Interviewer: The target is a four helix bundle protein from Flavobacteriaceae: MTFQSSSELNTAFYKKAVEIGSLSKVISDYLRADLSVLKSNGREDTNIYFSGDIIRQSDSLAPEIMKAAQEPFSEQKHKHAETLKWLTNGLFVNCRRLEKCNSDGREFMSILNRELKKFKKLQKTWMLTI

The starting minibinder is: MLRRILSRLSFRFVRELRRAIASSDEREFRRVYAKYKVRAYLLYMRFNSQPFSEEEREEFRRELRRFHRRRRRLRREFRRRRR

Co-folded model of the target and the binder:
């Protein structure tokens, strides 16, 4: 652990969640612009739906951390922690799905995956404090 | 070092985007426009993860503002050329 206090850890955890939300949004905007070309043959690329899922999942990370921080009781904090674990797992699954999409934007998915791994490490450390 | 990387990014961005503008290719324009927003954001994340002096921070922020002003100006140019 590289943190000197739990306040520093909570700040880093929340900040990373915000970063993942912002990164997911710009990547998904790119994928939508690239994948929409397939609509000319009357078919939607289903990968568009996975990019939308990434936005929804990542947008929920920072608010869920804030909700956990506001709970005075450990049981309620753990409910938010389970939601965060579910969101994190869903983000990893959707990153893997999009790594194989027909778009050069798939290279950005490895970067998002790397940031999610950093988030998961912070999440594990944060879980020990609640 | 990040300023040099941002400068190279800006050069490629302008070249690719002007190519799409010249050909009136809206799909390619949107693709290039969004691609370089992602790349600029990744540089911003690298910048925020490293300890820089306040002078270095202000220099990077100035370069990033210049990049985004150019980005928006080129989008306006593209919109103006469409009917």
């Amino acid at each position: 652990m590289t943190f000197q206090s739990s306040s520093e850890l909570n700040t880093a955890f929340y900040k990373k969640a915000v970063e993942i939300g912002s990164l997911s949004k710009v990547i998904s905007d790119y994928l939508r612009a690239d994948l929409s070309v397939l609509k000319s043959n009357g078919r939607e690329d289903t990968n568009i739906y996975f990019s939308g899922d990434i936005i929804r999942q990542s947008d929920s990370l920072a608010p869920e951390i804030m909700k956990a921080a506001q709970e005075p009781f450990s049981e309620q904090k753990h409910k938010h922690a389970e939601t965060l674990k579910w969101l994190t797992n869903g983000l990893f699954v959707n990153c893997r799905r999009l790594e194989k999409c027909n778009s050069d934007g798939r290279e950005f998915m490895s970067i998002l995956n790397r940031e999610l791994k950093k988030f998961k490490k912070l999440q594990k450390t944060w879980m020990l404090t609640i | 070092m990040l300023r040099r990387i941002l400068s190279r990014l800006s050069f490629r961005f302008v070249r690719e985007l002007r190519r799409a503008i010249a050909s009136s290719d809206e799909r390619e324009f949107r693709r290039v426009y969004a691609k370089y927003k992602v790349r600029a954001y990744l540089l911003y994340m690298r910048f925020n993860s490293q300890p820089f002096s306040e002078e270095e921070r202000e220099e990077f922020r100035r370069e990033l503002r210049r990049f985004h002003r150019r980005r928006r100006r080129l989008r306006r140019e593209f919109r103006r050329r469409r009917r």

Designer: Every structure and effect on binding here is predicted by computer, not measured in a laboratory.

Interviewer: Binder Tyr41 rests against target Ser22 and Leu23. Is Tyr41→Val good or bad for binding?

Designer: Neither, by prediction, so the starting design remains the parent sequence. Valine keeps only the Leu23 contact, suggesting the ring is dispensable in this setting.

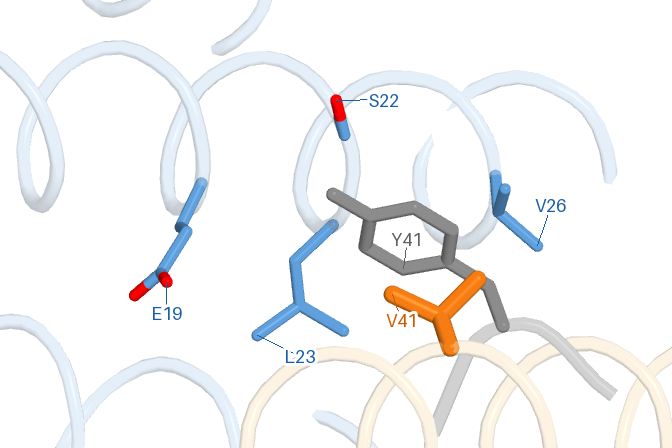
Binder Tyr41→Val, with the old side chain gray, the new one orange, and target Glu19, Ser22, Leu23 and Val26 blue. Throughout, dashed lines are the polar contacts of just the one model drawn; the text counts only contacts that most of the models share.

Interviewer: Should Tyr41→Arg, at the same spot, be considered a gain-of-binding variant?

Designer: No, the predicted effect is neutral. Arginine hydrogen-bonds to target Ser22, and binder Lys37 and Val38 reach target Val26 and Ile111, respectively. Binder positions 41 and 45 both lose target Leu23, perhaps cancelling those gains.

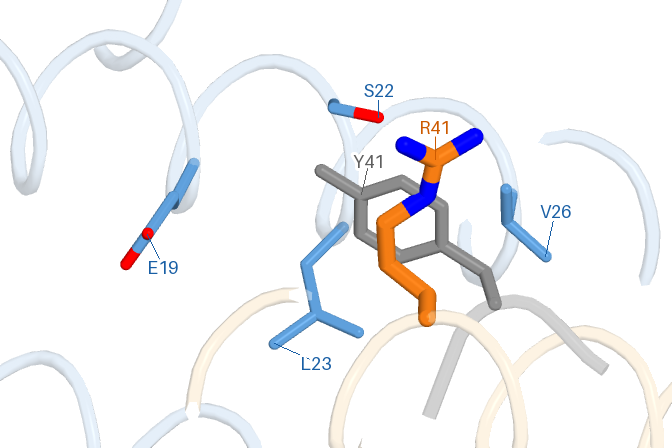
Binder Tyr41→Arg beside target Ser22, Leu23 and Val26.

Interviewer: Binder Lys35 touches target Tyr30 and Phe108, Val38 meets target Val26, Ile27 and Phe108, Arg39 grazes target Glu107, and Leu42 meets target Leu23 and Ile111. Could Lys35→Asp, Val38→Trp, Arg39→Trp and Leu42→Arg together tighten the hold?

Designer: No, the predicted hold is far looser, with no reliable placement of the binder. Bulk and charge probably suit this hydrophobic patch poorly, though no single change can be blamed.

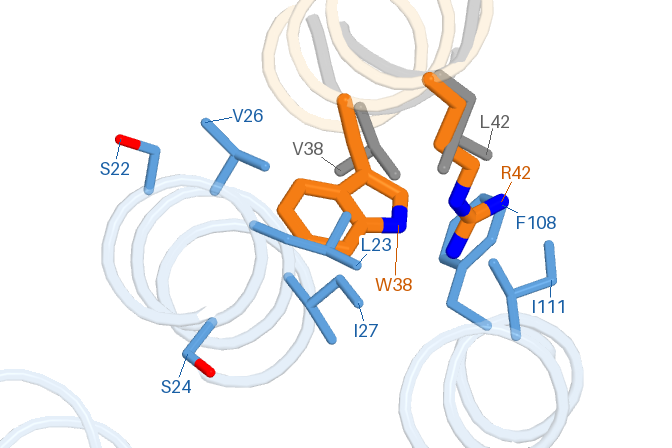
Binder Val38→Trp and Leu42→Arg, laid onto the parent's pose, near target Leu23, Ile27, Phe108 and Ile111.

Interviewer: Good or bad: Lys35→Arg, by target Tyr30 and Phe108, with Tyr41→Phe, by target Ser22 and Leu23?

Designer: Bad for predicted binding. Both changes are conservative, yet the binder's position becomes uncertain, leaving no contacts to explain the loss.

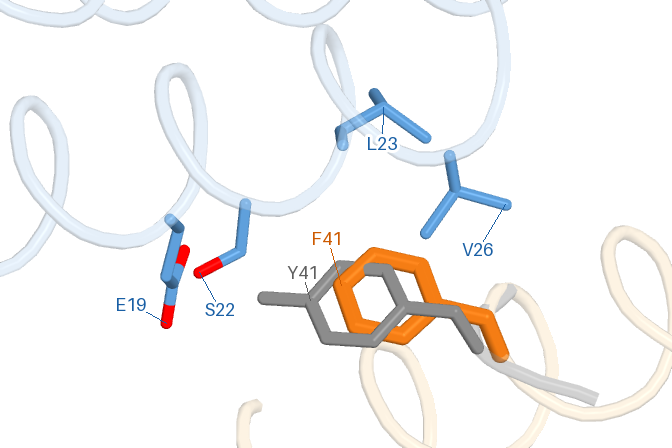
Binder Tyr41→Phe beside target Ser22 and Leu23.

Interviewer: Binder Arg31 hydrogen-bonds to target Tyr30 and pairs with target Asp104, while Met45 lies along target Glu19, Leu23 and Glu115. Do Arg31→Tyr and Met45→Arg, with Val38→Trp and Tyr41→Val, make a gain-of-binding variant?

Designer: No, it is predicted to lose binding and has no dependable bound arrangement. Tyr41→Val alone is neutral on this parent, so suspicion falls on the others or the combination.

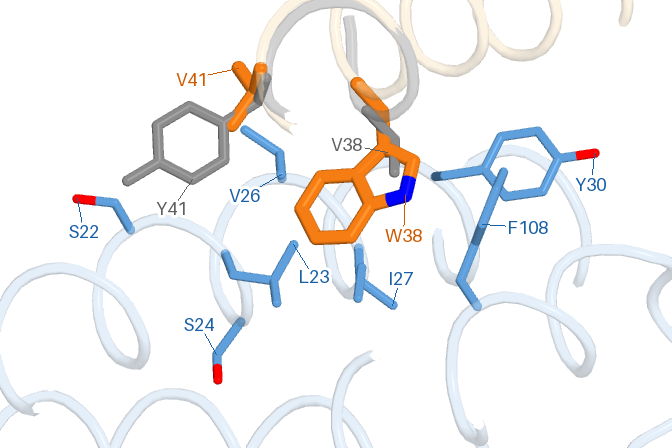
Binder Val38→Trp and Tyr41→Val, laid onto the parent's pose, near target Leu23, Val26, Ile27 and Phe108.

Interviewer: Binder Leu42 sits against target Leu23 and Ile111. Could Leu42→Ile give a tighter hold?

Designer: Yes, a far tighter predicted hold, and this becomes the parent sequence. Isoleucine keeps Ile111 and trades Leu23 for target Phe108. Branching nearer the backbone may fit it more snugly against that ring.

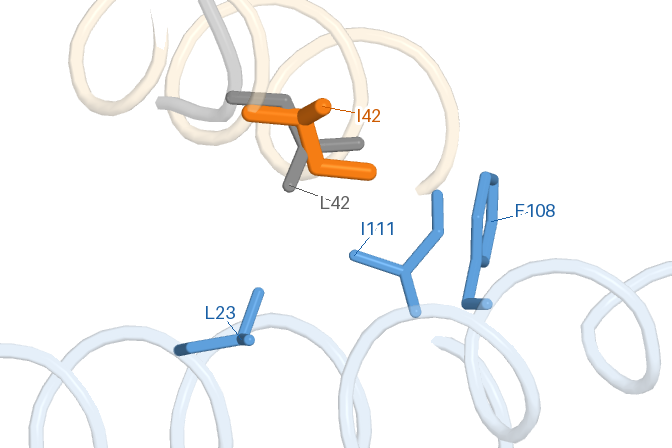
Binder Leu42→Ile among target Leu23, Phe108 and Ile111.

Interviewer: Binder Lys35 lies against target Tyr30 and Phe108. Is Lys35→Arg alone good or bad?

Designer: Very bad, as modelled. Arginine keeps Phe108 but loses Tyr30. Binder Met45 gains target Glu19, but binder Arg27 and Arg31 lose their packing against target Val37 and Asp34. The charge is unchanged, so lysine's slimmer shape probably matters.

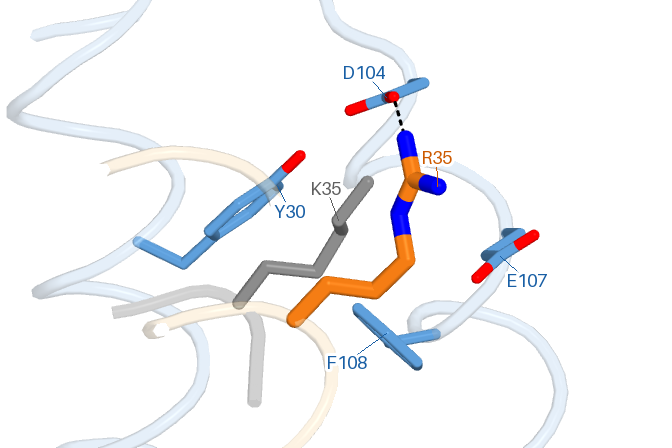
Binder Lys35→Arg near target Tyr30, Glu107 and Phe108.

Interviewer: Binder Ala34 touches target Tyr30. Should Ala34→Met count as a gain of binding?

Designer: No, a large loss is predicted. Methionine keeps Tyr30 and adds target Asp29, while binder Arg31 stops packing against target Asp34. The longer side chain may disturb its neighbours' fit.

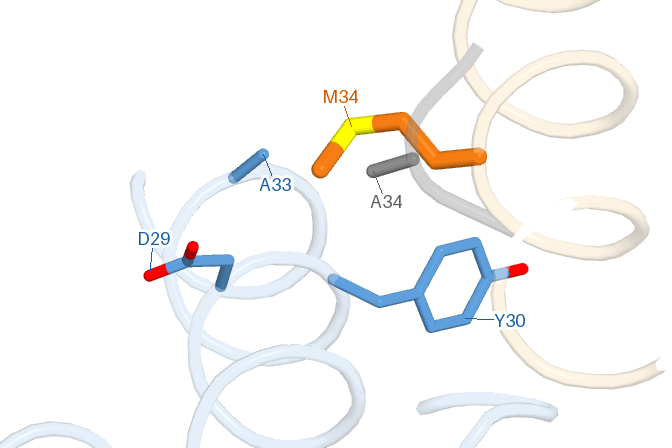
Binder Ala34→Met beside target Asp29, Tyr30 and Ala33.

Interviewer: Binder Arg27 touches target Val37, and Ile42 meets target Phe108 and Ile111. Could Arg27→Ile with Ile42→Val tighten the hold?

Designer: No, the predicted hold stays similar, and the parent sequence stands. Ile27 still touches Val37, while Val42 keeps only Ile111. Valine shares isoleucine's early branch, so that shape may matter more than reaching Phe108, though the paired change clouds this.

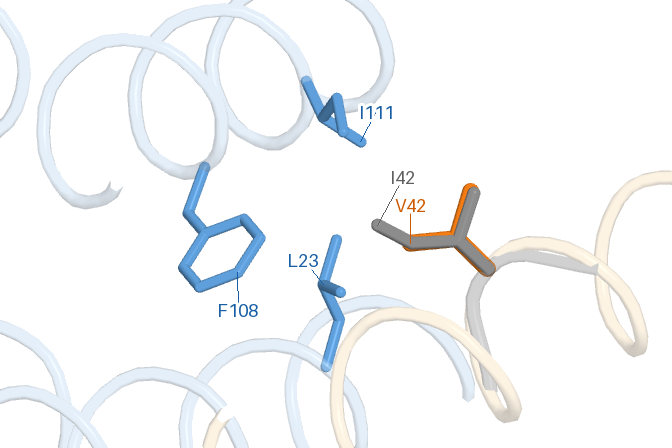
Binder Ile42→Val among target Leu23, Phe108 and Ile111.

Interviewer: Binder Val38 nestles among target Val26, Ile27 and Phe108, and Asn48 brushes target Lys15 and Glu19. Good or bad: Val38→Trp with Asn48→Tyr?

Designer: Very bad, by prediction, with no settled position for the binder. Tryptophan may be too large for valine's niche, but this variant doesn't isolate it.

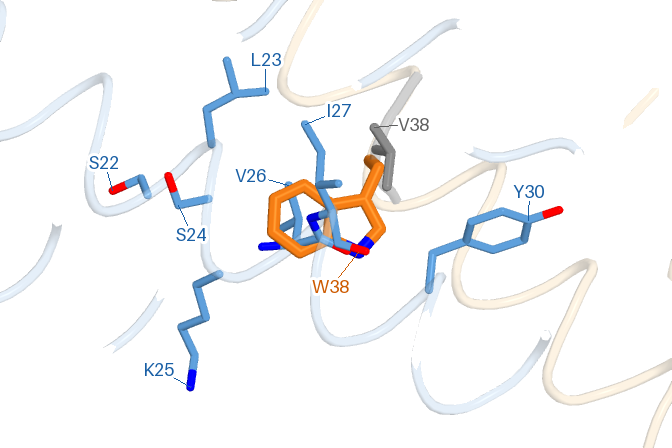
Binder Val38→Trp, laid onto the parent's pose, near target Val26, Ile27 and Tyr30.

Interviewer: Is Lys35→Val, by target Tyr30 and Phe108, with Tyr41→Gln, by target Ser22 and Leu23, a gain-of-binding variant?

Designer: No, predicted binding falls sharply, and the contacts are too uncertain to read. Valine might lack the reach to span both target rings, though glutamine could also contribute.

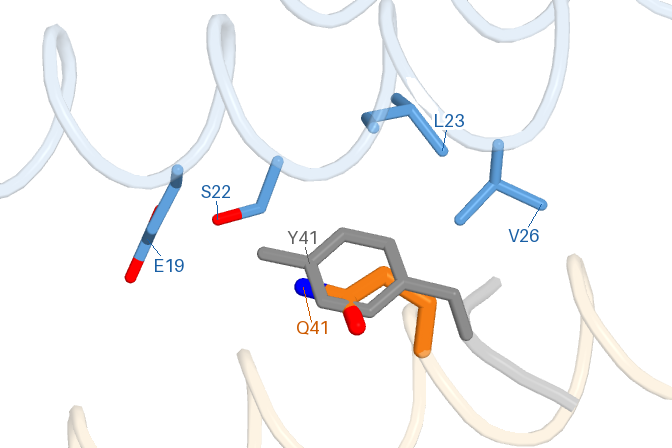
Binder Tyr41→Gln beside target Ser22 and Leu23.

Interviewer: In the parent sequence, Arg31 forms salt bridges with target Asp34 and Asp104. Arg39 pairs with target Glu107 and leans on target Phe108, and Met45 touches target Leu23 and Glu115. Could Arg31→Asn, Arg39→Val and Met45→Ile, plus Tyr41→Glu, tighten the hold?

Designer: No, the modelled hold is looser. Asn31 hydrogen-bonds to target Asp34, Glu41 touches target Ser22, Leu23 and Val26, and Ile45 meets target Glu19 and Leu23. Val39 makes no lasting contact, and losing arginine's partners there is one plausible cost.

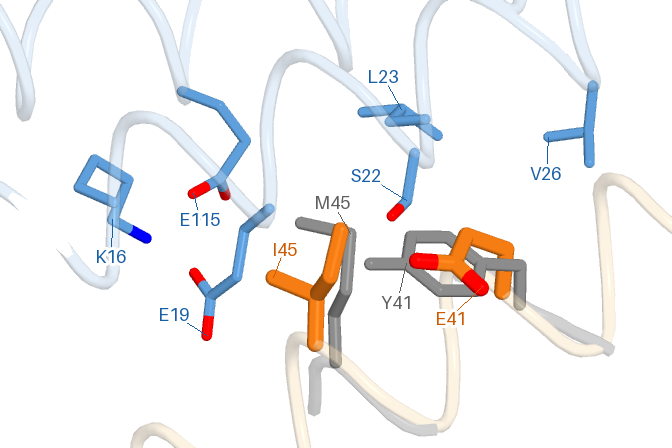
Binder Tyr41→Glu and Met45→Ile near target Glu19, Ser22, Leu23 and Val26.

Interviewer: Good or bad: Arg31→Thr, at the residue pairing with target Asp34 and Asp104, plus Glu58→Arg, at a third-helix position without steady target contact?

Designer: Good for predicted binding, and both enter the parent sequence. Thr31 rests against target Tyr30, while Arg58 finds no steady partner. Those salt bridges seem dispensable, but neither change can take sole credit.

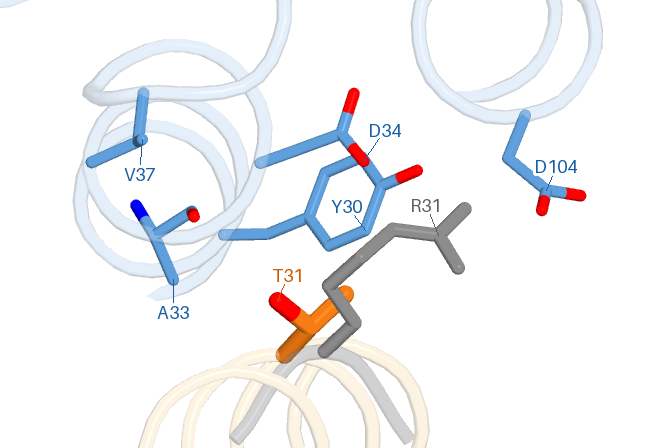
Binder Arg31→Thr near target Tyr30, Asp34 and Asp104.

Interviewer: Should Val38→Met, among target Val26, Ile27 and Phe108, with Tyr41→Arg, by target Ser22 and Leu23, count as a gain?

Designer: No, the predicted loss is large. Met38 adds target Tyr30, Arg41 moves to target Val26, and the binder shifts. Its Met45 and Ser49 gain contacts, but its Ala34 and Lys35 lose their hold on the target's aromatic rings. The longer side chains may lever the helix out of place.

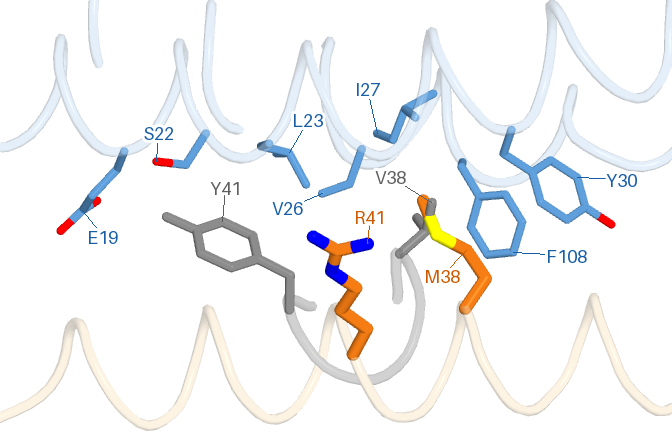
Binder Val38→Met and Tyr41→Arg near target Val26, Ile27, Tyr30 and Phe108.

Interviewer: Binder Tyr41 still touches target Ser22 and Leu23. Could Tyr41→Val tighten the current parent's hold?

Designer: No, the predicted hold is far looser. Valine touches target Leu23 and Val26, which doesn't explain the drop. The same change is neutral in the starting design, so the surrounding sequence appears to matter.

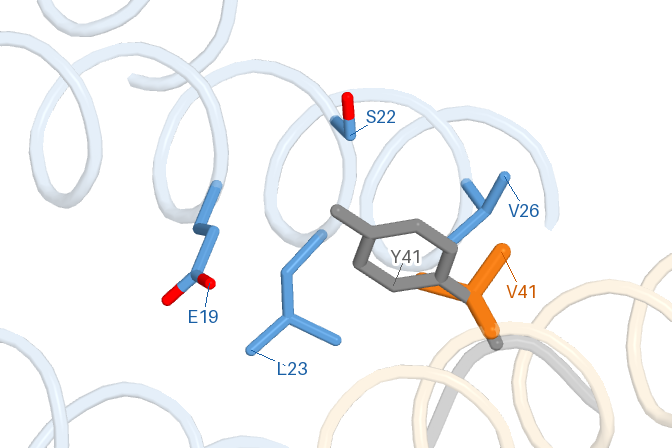
Binder Tyr41→Val beside target Ser22, Leu23 and Val26.

Interviewer: Good or bad: Val38→Ile alone, where valine meets target Val26, Ile27 and Phe108?

Designer: Very bad, as computed, and the binder can't be placed with confidence. Isoleucine adds just one carbon, suggesting this niche has little spare room.

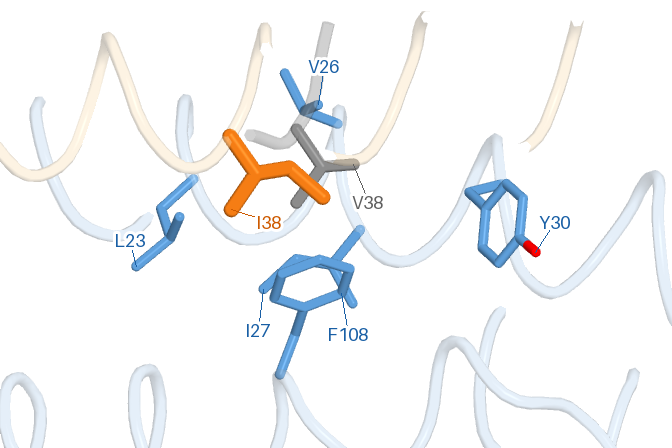
Binder Val38→Ile among target Val26, Ile27 and Phe108.

Interviewer: Binder Tyr41 touches target Ser22 and Leu23, Met45 touches target Leu23 and Glu115, and binder Phe47 and Ser49 have no steady target partners. Do Tyr41→Val, Met45→Ile, Phe47→Ala and Ser49→Asp make a gain-of-binding variant?

Designer: Yes, it gains predicted binding and becomes the parent sequence. Val41 covers target Ser22, Leu23 and Val26, Ile45 meets target Glu19 and Leu23, and Ala47 has no steady contact. Asp49 forms a salt bridge with target Lys118, despite the like charge of target Glu115 nearby. Binder Asn48 now touches target Lys15 and hydrogen-bonds to target Glu19. Together, the changes may seat this end of the helix more closely.

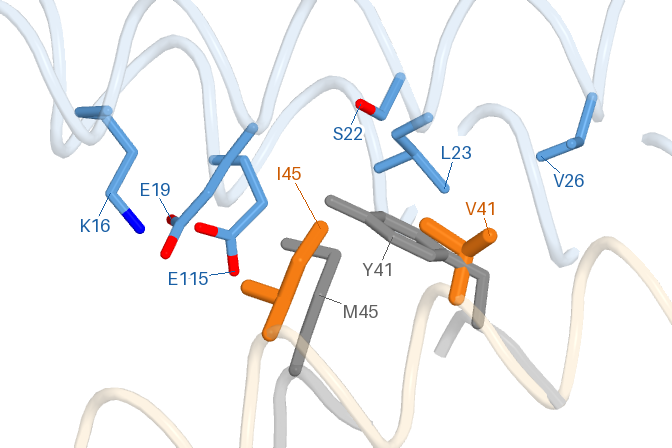
Binder Tyr41→Val and Met45→Ile near target Glu19, Ser22, Leu23 and Val26.

Interviewer: Binder Ala34 touches target Tyr30, Lys35 spans target Tyr30 and Phe108, Lys37 grazes target Val26, and Ile45 meets target Glu19 and Leu23. Could Ala34→Ser, Lys35→Arg, Lys37→Arg and Ile45→Val tighten the hold?

Designer: No, a far looser hold is predicted. Ser34 keeps Tyr30, both new arginines only skim the target, and Val45 trades Leu23 for target Glu115. The binder shifts, its Arg27 losing target Val37 and its Arg39 losing target Phe108. Lys35→Arg, harmful alone on an earlier parent, probably contributes.

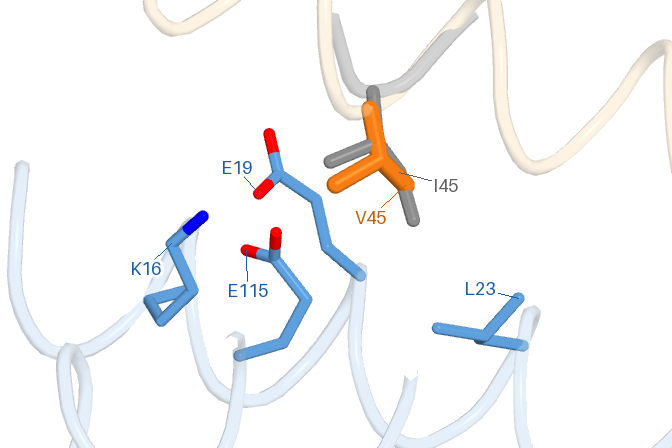
Binder Ile45→Val near target Glu19, Leu23 and Glu115.

Interviewer: Which design comes out best overall?

Designer: The one carrying Arg31→Thr, Tyr41→Val, Leu42→Ile, Met45→Ile, Phe47→Ala, Ser49→Asp and Glu58→Arg. It has a confidently modelled interface and is predicted to bind far better than the start: MLRRILSRLSFRFVRELRRAIASSDEREFRTVYAKYKVRAVILYIRANDQPFSEEERREFRRELRRFHRRRRRLRREFRRRRR

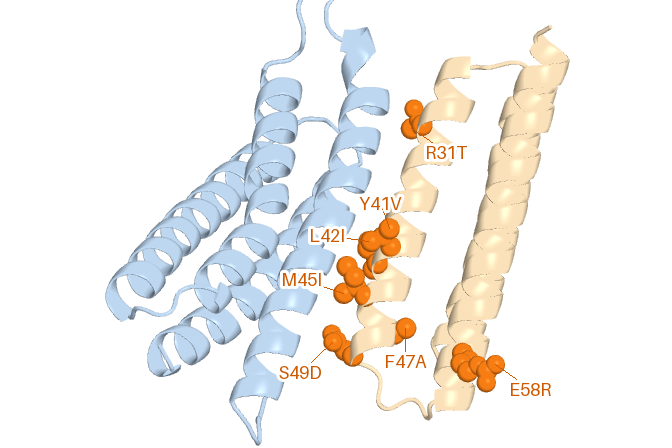
The final complex, with the target pale blue, the binder pale orange, and side chains that differ from the start as orange spheres.

Interviewer: What does this target want from a binder?

Designer: The predictions favor one helix, here the binder's second, laying compact, branched hydrophobic side chains along target Leu23, Val26, Ile27, Phe108 and Ile111. That means valine at binder position 38 and isoleucine, or perhaps valine, at 42. Beside them, they favor small Ala34 against target Tyr30 and slender Lys35 across target Tyr30 and Phe108.

Binder Val41 and Ile45 are favored as part of a set with Ala47 and Asp49. Around the edge, the best design pairs its Arg39 with target Glu107, Asn48 with target Glu19 and Asp49 with target Lys118, though no variant isolates their worth.

The predictions argue against enlarging binder positions 34 or 38, replacing Lys35 even with arginine, and assuming that a change tolerated in one parent sequence suits another.